# Substitutions in a nanobody against a Pseudoalteromonas STAS domain-containing protein

Target, a STAS domain-containing protein from Pseudoalteromonas: MSECFKFPAELTIYEVQDVHTELIAFLAGKTEVALDLSLVEELDSAGIQLAIWLVNYCRNTGVQIGTLALSDLLTARLSLLNVALTDPTTSEP

Starting nanobody, numbered sequentially along its chain: QLQLVESGGGLVQAGGSMRLSCAASRNSDLSYMGWHRQAPGKQRELVAKIALGFIGYADSVKGRFTISRDNTKNTVYLQMNSLKVEDTAVYYCAADSISEFQFYWGQGTQVTVSS

Structure prediction before any mutation:
């Protein structure tokens, strides 16, 4: 079973630097992880940038995102912005 | 804006060795530095990484390549031994800046391994 990183309920400019540091430590040495953003209830542009960074970081450093859970807020925001956080599908079928 | 400058590429015969260097443009705390490569017609792939003291290698290069880092110069190195034709690629330096939530890429350096 892959280890799971749980995001805080607020993912804003006040949290993103600490969360970024924790994520790098969490991802180091792993090949597959689970990401739990289901509790995220407050999000700003800094939180979105962190999420985009995370997907690119995992893709580029060889960490597979095996399970991704999103809150309703995050799902709606990503749909509005037409941003995909799931599956680094750069290789196209 | 962080800039990464690779050097050390070129032409080498199979079985030979080559050392790549990558210098970061500022003295910053880089939580990740690594090497990636892209062969013609293929996607870019991870070769070697250093993240918070953890060192990782792609299976295809384990035992032949060694990554190292000089934090006093914000420089990462890739020592490539026992080179094979299939190691031919553009090699990219990569880094992550703690302060900017951004993954940076160098311009790339060509490594060509001839038989």
């Amino acid at each position: 079973m892959s280890e799971c990183f749980k995001f805080p309920a607020e993912l804003t400019i006040y949290e993103v630097q600490d969360v970024h540091t924790e994520l790098i430590a969490f991802l180091a040495g792993k090949t597959e992880v689970a990401l739990d953003l289901s509790l995220v209830e407050e999000l700003d542009s800094a939180g979105i940038q962190l999420a985009i960074w995370l997907v690119n970081y995992c893709r580029n450093t060889g960490v597979q995102i095996g399970t991704l859970a999103l809150s309703d807020l995050l799902t709606a925001r990503l749909s509005l912005l037409n941003v995909a956080l799931t599956d680094p599908t750069t290789s196209e079928p | 804006q962080l800039q990464l400058v690779e050097s050390g590429g070129g032409l080498v015969q199979a079985g030979g060795s080559m050392r790549l260097s990558c210098a970061a443009s500022r003295n910053s705390d880089l939580s990740y530095m690594g090497w990636h490569r892209q062969a013609p017609g293929k996607q870019r792939e991870l070769v070697a990484k250093i993240a918070l003291g953890f060192i990782g290698y792609a299976d295809s290069v384990k035992g032949r390549f060694t990554i190292s880092r000089d934090n006093t110069k914000n420089t990462v190195y890739l020592q490539m031994n026992s080179l094979k034709v299939e190691d031919t690629a553009v090699y990219y330096c990569a880094a992550d800046s703690i302060s900017e939530f951004q993954f940076y890429w160098g311009q790339g350096t060509q490594v060509t391994v001839s038989s």

All structures and binding effects described here were predicted by computation rather than measured.

## Tyrosine 32 to arginine and aspartate 96 to asparagine

In the starting binder, Tyr32 in CDR1 lay against target Tyr57 and Thr61. Its Asp96, in CDR3, hydrogen-bonded to target His20 and Trp53 and touched Trp53 and Tyr57.

With both replaced, predicted binding deteriorated sharply, and the start remained the running best. The mutant could not be placed reliably on the target, so neither substitution could be singled out.

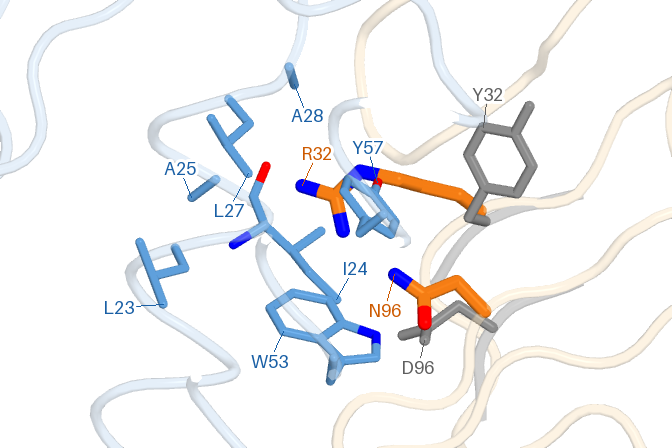
Tyrosine 32 to arginine and aspartate 96 to asparagine overlaid on the earlier pose, with old side chains gray, new ones orange and target residues, including Ile24, Trp53 and Tyr57, blue. Throughout, dashed lines are the polar contacts of just the one model drawn; some don't hold up in repeat predictions, and the text doesn't count them.

## Tyrosine 32 to tryptophan and leucine 52 to tyrosine

This mutant enlarged two binder residues: Tyr32, beside target Tyr57 and Thr61, and Leu52 in CDR2, against target Ile24 and Ala25.

It was predicted to lose affinity and was set aside. Crowding by the larger rings was possible, but the modelled complex was too uncertain to show it.

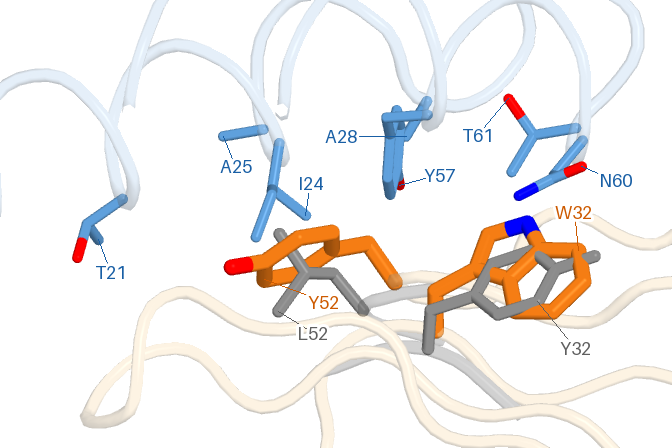
Tyrosine 32 to tryptophan and leucine 52 to tyrosine, near target Ile24, Ala25, Tyr57 and Thr61.

## Phenylalanine 103 to leucine

Leucine replaced the binder's Phe103, a CDR3 residue resting on target Tyr57, Asn60 and Thr61.

The result was a large predicted loss of affinity, and phenylalanine stayed. No dependable binding geometry emerged. Because leucine is also nonpolar, the loss suggested that the ring's size or flat shape mattered.

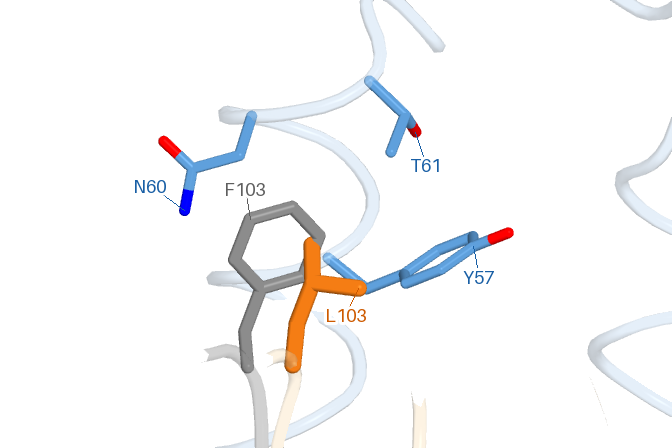
Phenylalanine 103 to leucine, beside target Tyr57, Asn60 and Thr61.

## Phenylalanine 101 to histidine and phenylalanine 103 to serine

Binder Phe101 touched target Val16, His20, Leu50 and Trp53, while binder Phe103 covered target Tyr57, Asn60 and Thr61.

Set against the running best, the double mutant was far inferior in predicted binding. Its contacts were unresolved, but exchanging two nonpolar rings for polar groups probably sacrificed hydrophobic packing.

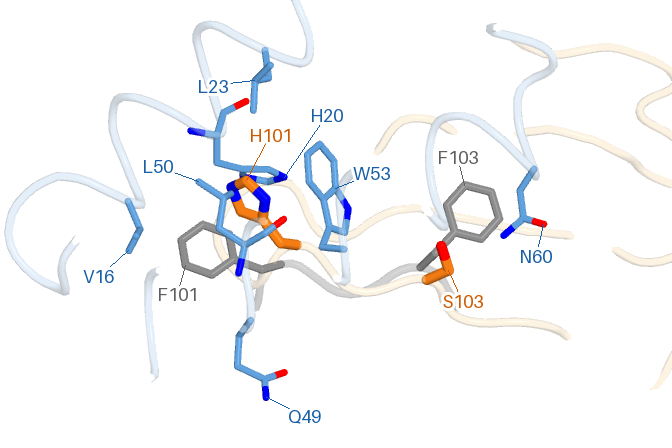
Phenylalanine 101 to histidine and phenylalanine 103 to serine, overlaid on the earlier pose near target His20, Trp53 and Asn60.

## Phenylalanine 103 to arginine

A flexible, charged side chain replaced the binder ring that met target Tyr57, Asn60 and Thr61.

Predicted binding deteriorated greatly versus the running best, leaving no trustworthy pose. Arginine's length apparently could not stand in for a nonpolar aromatic face.

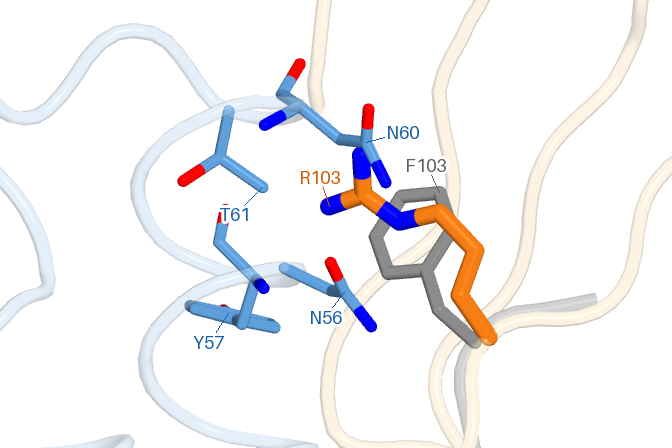
Phenylalanine 103 to arginine, overlaid on the earlier pose near target Tyr57, Asn60 and Thr61.

## Aspartate 96 to phenylalanine and phenylalanine 103 to histidine

Binder Asp96 supplied hydrogen bonds to target His20 and Trp53, and binder Phe103 lay along target Tyr57, Asn60 and Thr61.

The mutant lost much of its predicted affinity and was dropped. Its placement was uncertain, though a phenylalanine side chain could not have preserved those hydrogen bonds. Either substitution may have contributed.

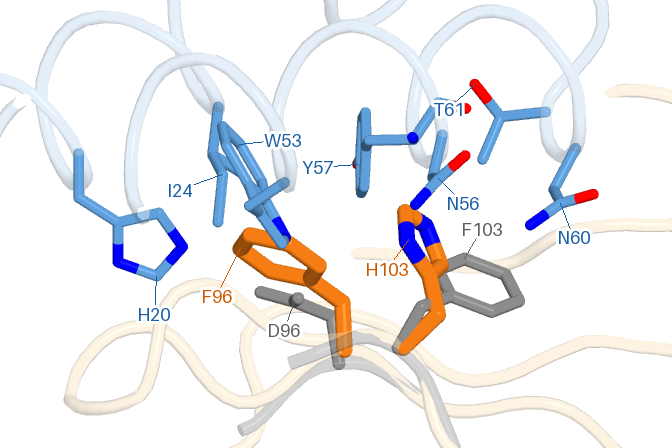
Aspartate 96 to phenylalanine and phenylalanine 103 to histidine, overlaid on the earlier pose near target His20, Trp53 and Tyr57.

## Leucine 52 to valine and aspartate 96 to methionine

Binder Leu52 reached target Ile24 and Ala25, while binder Asp96 hydrogen-bonded to target His20 and Trp53.

A large predicted affinity loss followed, and neither substitution was kept. Without a credible pose, valine's shorter reach and the removal of aspartate's polar group were only possible explanations.

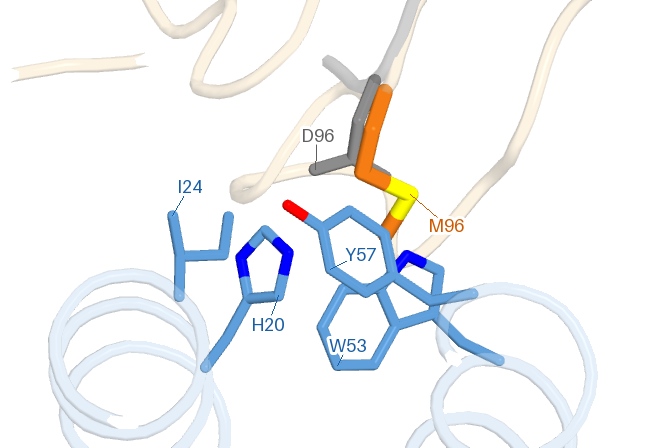
Aspartate 96 to methionine, overlaid on the earlier pose near target His20, Ile24, Trp53 and Tyr57.

## Lysine 49 to glycine and serine 97 to threonine

Binder Lys49, in CDR2, hydrogen-bonded to the backbone of target Thr61. Binder Ser97 only grazed target His20.

Compared with the running best, the mutant's predicted binding was inferior. New contacts could not be assigned. Glycine necessarily removed lysine's amino group, a plausible cost, although threonine may also have played a part.

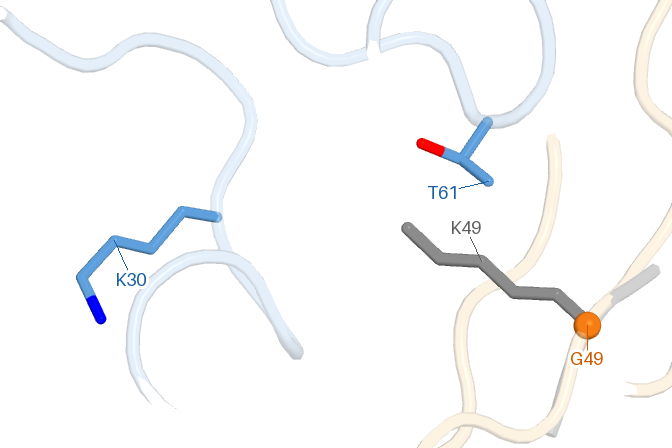
Lysine 49 to glycine, beside target Lys30 and Thr61.

## Aspartate 96 to tryptophan and serine 97 to leucine

Bulkier groups replaced the binder's Asp96, which engaged target His20, Trp53 and Tyr57, and its Ser97, at the edge of target His20.

Predicted binding deteriorated severely, so the start was still the running best. No reliable arrangement was found to explain this, though the two large neighbors may have fitted poorly.

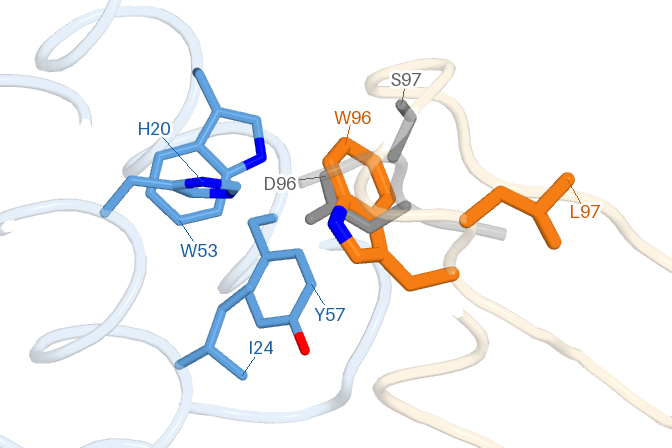
Aspartate 96 to tryptophan and serine 97 to leucine, near target His20, Trp53 and Tyr57.

## Glutamine 102 to isoleucine

The binder's Gln102, in CDR3, made only glancing contact with target Trp53.

The isoleucine mutant was predicted to gain affinity and became the running best. Ile102 likewise just brushed target Trp53, and binder Asp96 lost its hydrogen bond to target His20. The contacts therefore did not explain the gain.

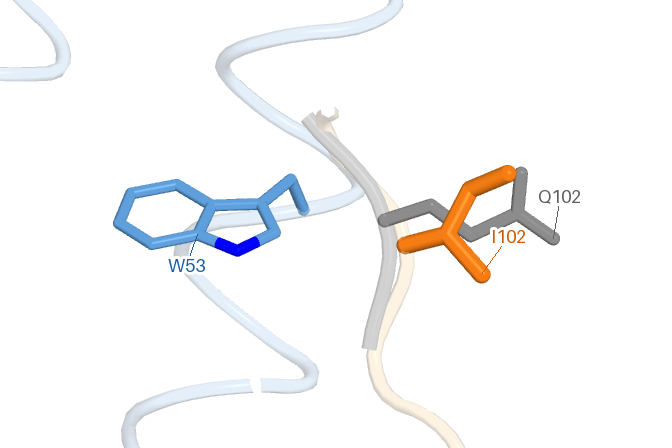
Glutamine 102 to isoleucine, beside target Trp53.

## Tyrosine 32 to phenylalanine and aspartate 96 to tyrosine

Binder Tyr32 touched target Tyr57 and Thr61. Binder Asp96 sat against target Trp53 and Tyr57, now hydrogen-bonding only to Trp53.

The pair gave a predicted affinity gain and was carried forward. Phe32 retained contact with target Thr61, while Tyr96 hydrogen-bonded to target His20 and Trp53 and packed against Ile24, Trp53 and Tyr57. Binder His36 and Lys49 gained hydrogen bonds to the backbones of target Asn60 and Lys30, respectively. Three binder-to-target contacts disappeared: Ser31 to Ile24, Phe101 to Val16, and the Ile98 backbone hydrogen bond to His20. Tyrosine's combination of ring and hydroxyl plausibly suited this partly polar site, but the two substitutions' shares of the gain were not separated.

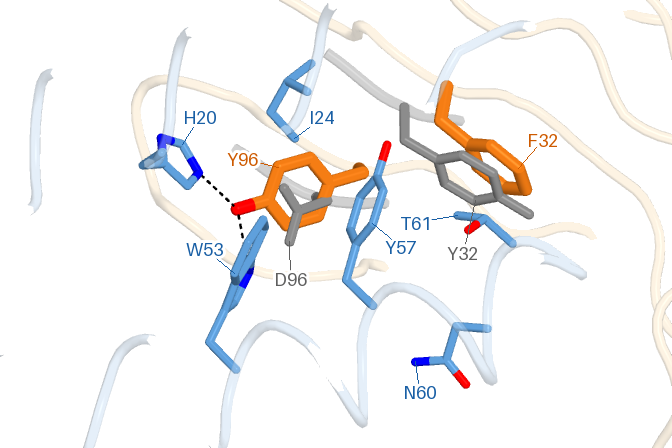
Tyrosine 32 to phenylalanine and aspartate 96 to tyrosine, near target His20, Ile24, Trp53, Tyr57 and Thr61.

## Isoleucine 98 to serine and phenylalanine 101 to tryptophan

In the running best, Ile98 leaned on target Ile24, and Phe101 packed against only target His20.

Set against that design, the mutant was superior in predicted binding and replaced it. Ser98 scarcely reached target His20, whereas Trp101 spanned target Val16, His20, Leu50 and Trp53. The broader indole ring probably covered this largely hydrophobic patch better, although serine could also have helped.

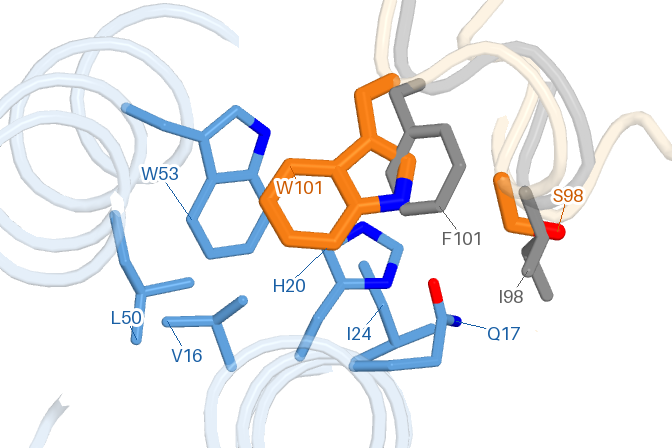
Isoleucine 98 to serine and phenylalanine 101 to tryptophan, near target Val16, His20, Leu50 and Trp53.

## Phenylalanine 103 to asparagine

Binder Phe103 still bridged target Tyr57, Asn60 and Thr61.

With asparagine there, predicted binding deteriorated steeply versus the running best. Only the contact with target Asn60 survived, suggesting that the small amide could not cover the helix surface as the ring had.

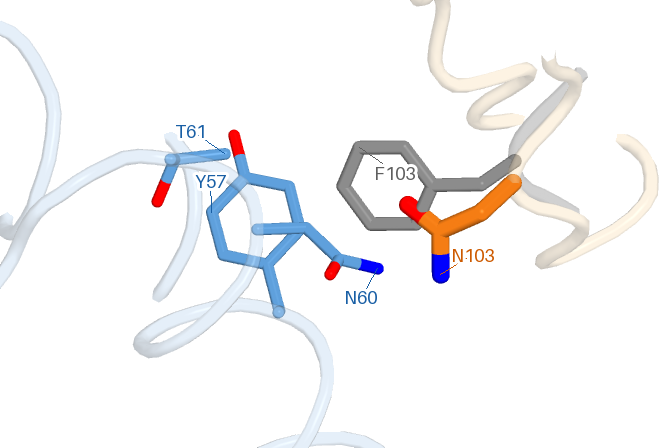
Phenylalanine 103 to asparagine, beside target Tyr57, Asn60 and Thr61.

## Phenylalanine 32 to isoleucine and phenylalanine 54 to lysine

Binder Phe32 touched target Thr61. Binder Phe54, in CDR2, lay over target Ala28 and Gly29, where a helix gave way to a loop.

The mutant lost predicted affinity and was not kept. Ile32 contacted target Tyr57 and Thr61, and binder Lys49 added packing against that threonine, but Lys54 reached only target Ala28. Losing a flat ring over two small residues may have outweighed the additions, though neither substitution was tested alone.

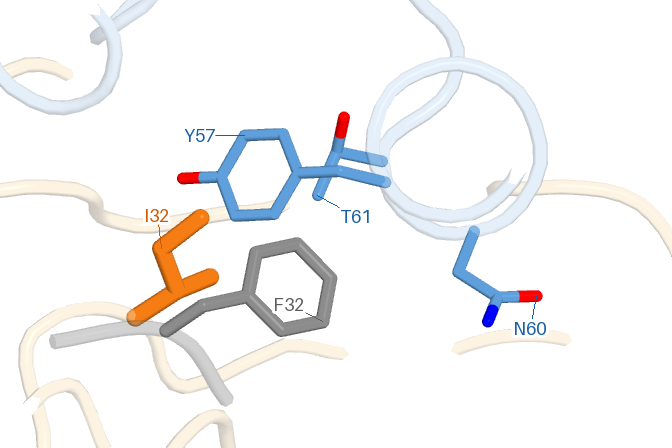
Phenylalanine 32 to isoleucine, beside target Tyr57, Asn60 and Thr61.

## Leucine 52 to phenylalanine

By now, binder Leu52 nestled against target Ile24, Ala25 and Ala28.

Phenylalanine left predicted affinity about level, and leucine was retained. The ring met the same three residues, while binder Tyr96 lost contact with target Ile24. The extra bulk apparently offered no net benefit.

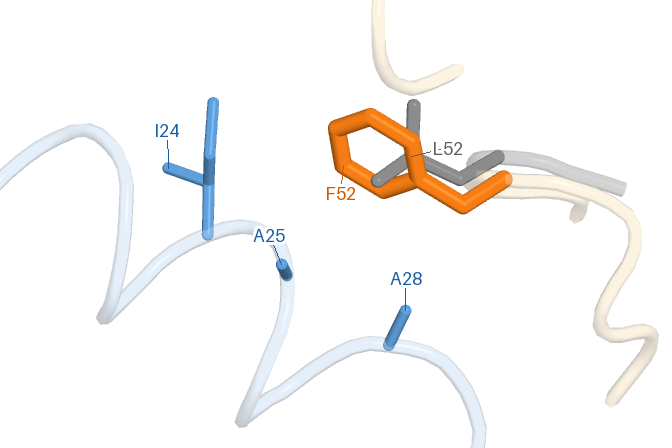
Leucine 52 to phenylalanine, beside target Ile24, Ala25 and Ala28.

## Tyrosine 96 to methionine

Binder Tyr96 hydrogen-bonded to target His20 and Trp53 and pressed against Ile24, Trp53 and Tyr57.

Beside the running best, the methionine mutant was inferior in predicted binding. Met96 preserved all three packing partners but neither hydrogen bond, and binder Leu46 lost contact with target Gly62. This suggested that tyrosine's polar interactions added something beyond packing.

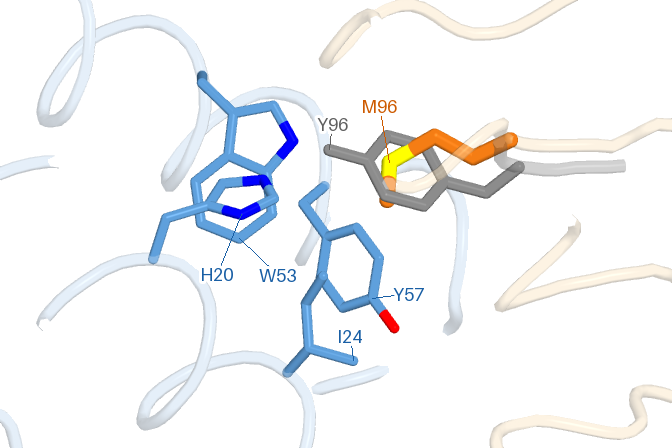
Tyrosine 96 to methionine, among target His20, Ile24, Trp53 and Tyr57.

## Tyrosine 96 to isoleucine

Here a branched side chain replaced binder Tyr96 amid target His20, Ile24, Trp53 and Tyr57.

Predicted binding deteriorated greatly, and tyrosine stayed. Ile96 formed neither hydrogen bond and only skimmed target Trp53 and Tyr57, while binder Leu46 again parted from target Gly62. Shorter than methionine, isoleucine seemingly forfeited the packing too.

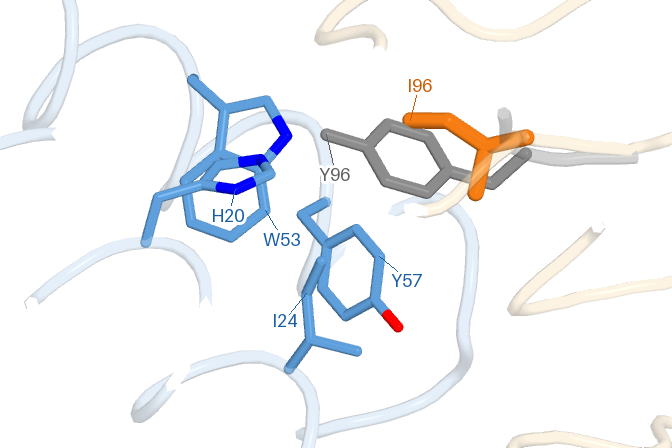
Tyrosine 96 to isoleucine, among target His20, Ile24, Trp53 and Tyr57.

## The final design and the target's preferences

The best design overall carried tyrosine 32 to phenylalanine, aspartate 96 to tyrosine, isoleucine 98 to serine, phenylalanine 101 to tryptophan and glutamine 102 to isoleucine. Its predicted binding far surpassed the start's, and its interface was modelled with confidence.

Final sequence: QLQLVESGGGLVQAGGSMRLSCAASRNSDLSFMGWHRQAPGKQRELVAKIALGFIGYADSVKGRFTISRDNTKNTVYLQMNSLKVEDTAVYYCAAYSSSEWIFYWGQGTQVTVSS

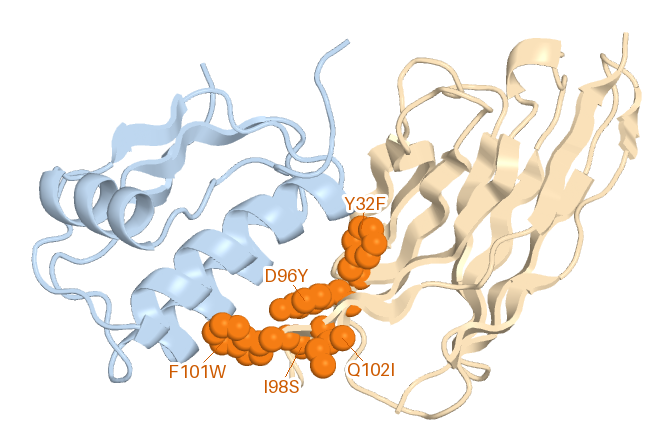
The whole final complex, with the target pale blue, the binder pale orange and side chains differing from the start as orange spheres.

The predictions favored three aromatic CDR3 residues against the target's helices. Binder position 103 called for phenylalanine over target Tyr57, Asn60 and Thr61. Position 96 did best with tyrosine, combining packing with hydrogen bonds to target His20 and Trp53. Tryptophan suited position 101, although it was tested only alongside Ser98, and Ile102 helped for reasons the contacts did not reveal.

Around this core, the favored binder kept hydrophobic side chains at 32, 52 and 54, with leucine and phenylalanine comparable at 52. Its His36 and Lys49 hydrogen-bonded to the target backbone, and its framework residues Leu46 and Trp105 added packing. The predictions argued most clearly against nonaromatic replacements at 103 and against exchanging Tyr96 for a purely nonpolar chain. Paired substitutions also counseled caution about removing Lys49 or putting lysine at 54.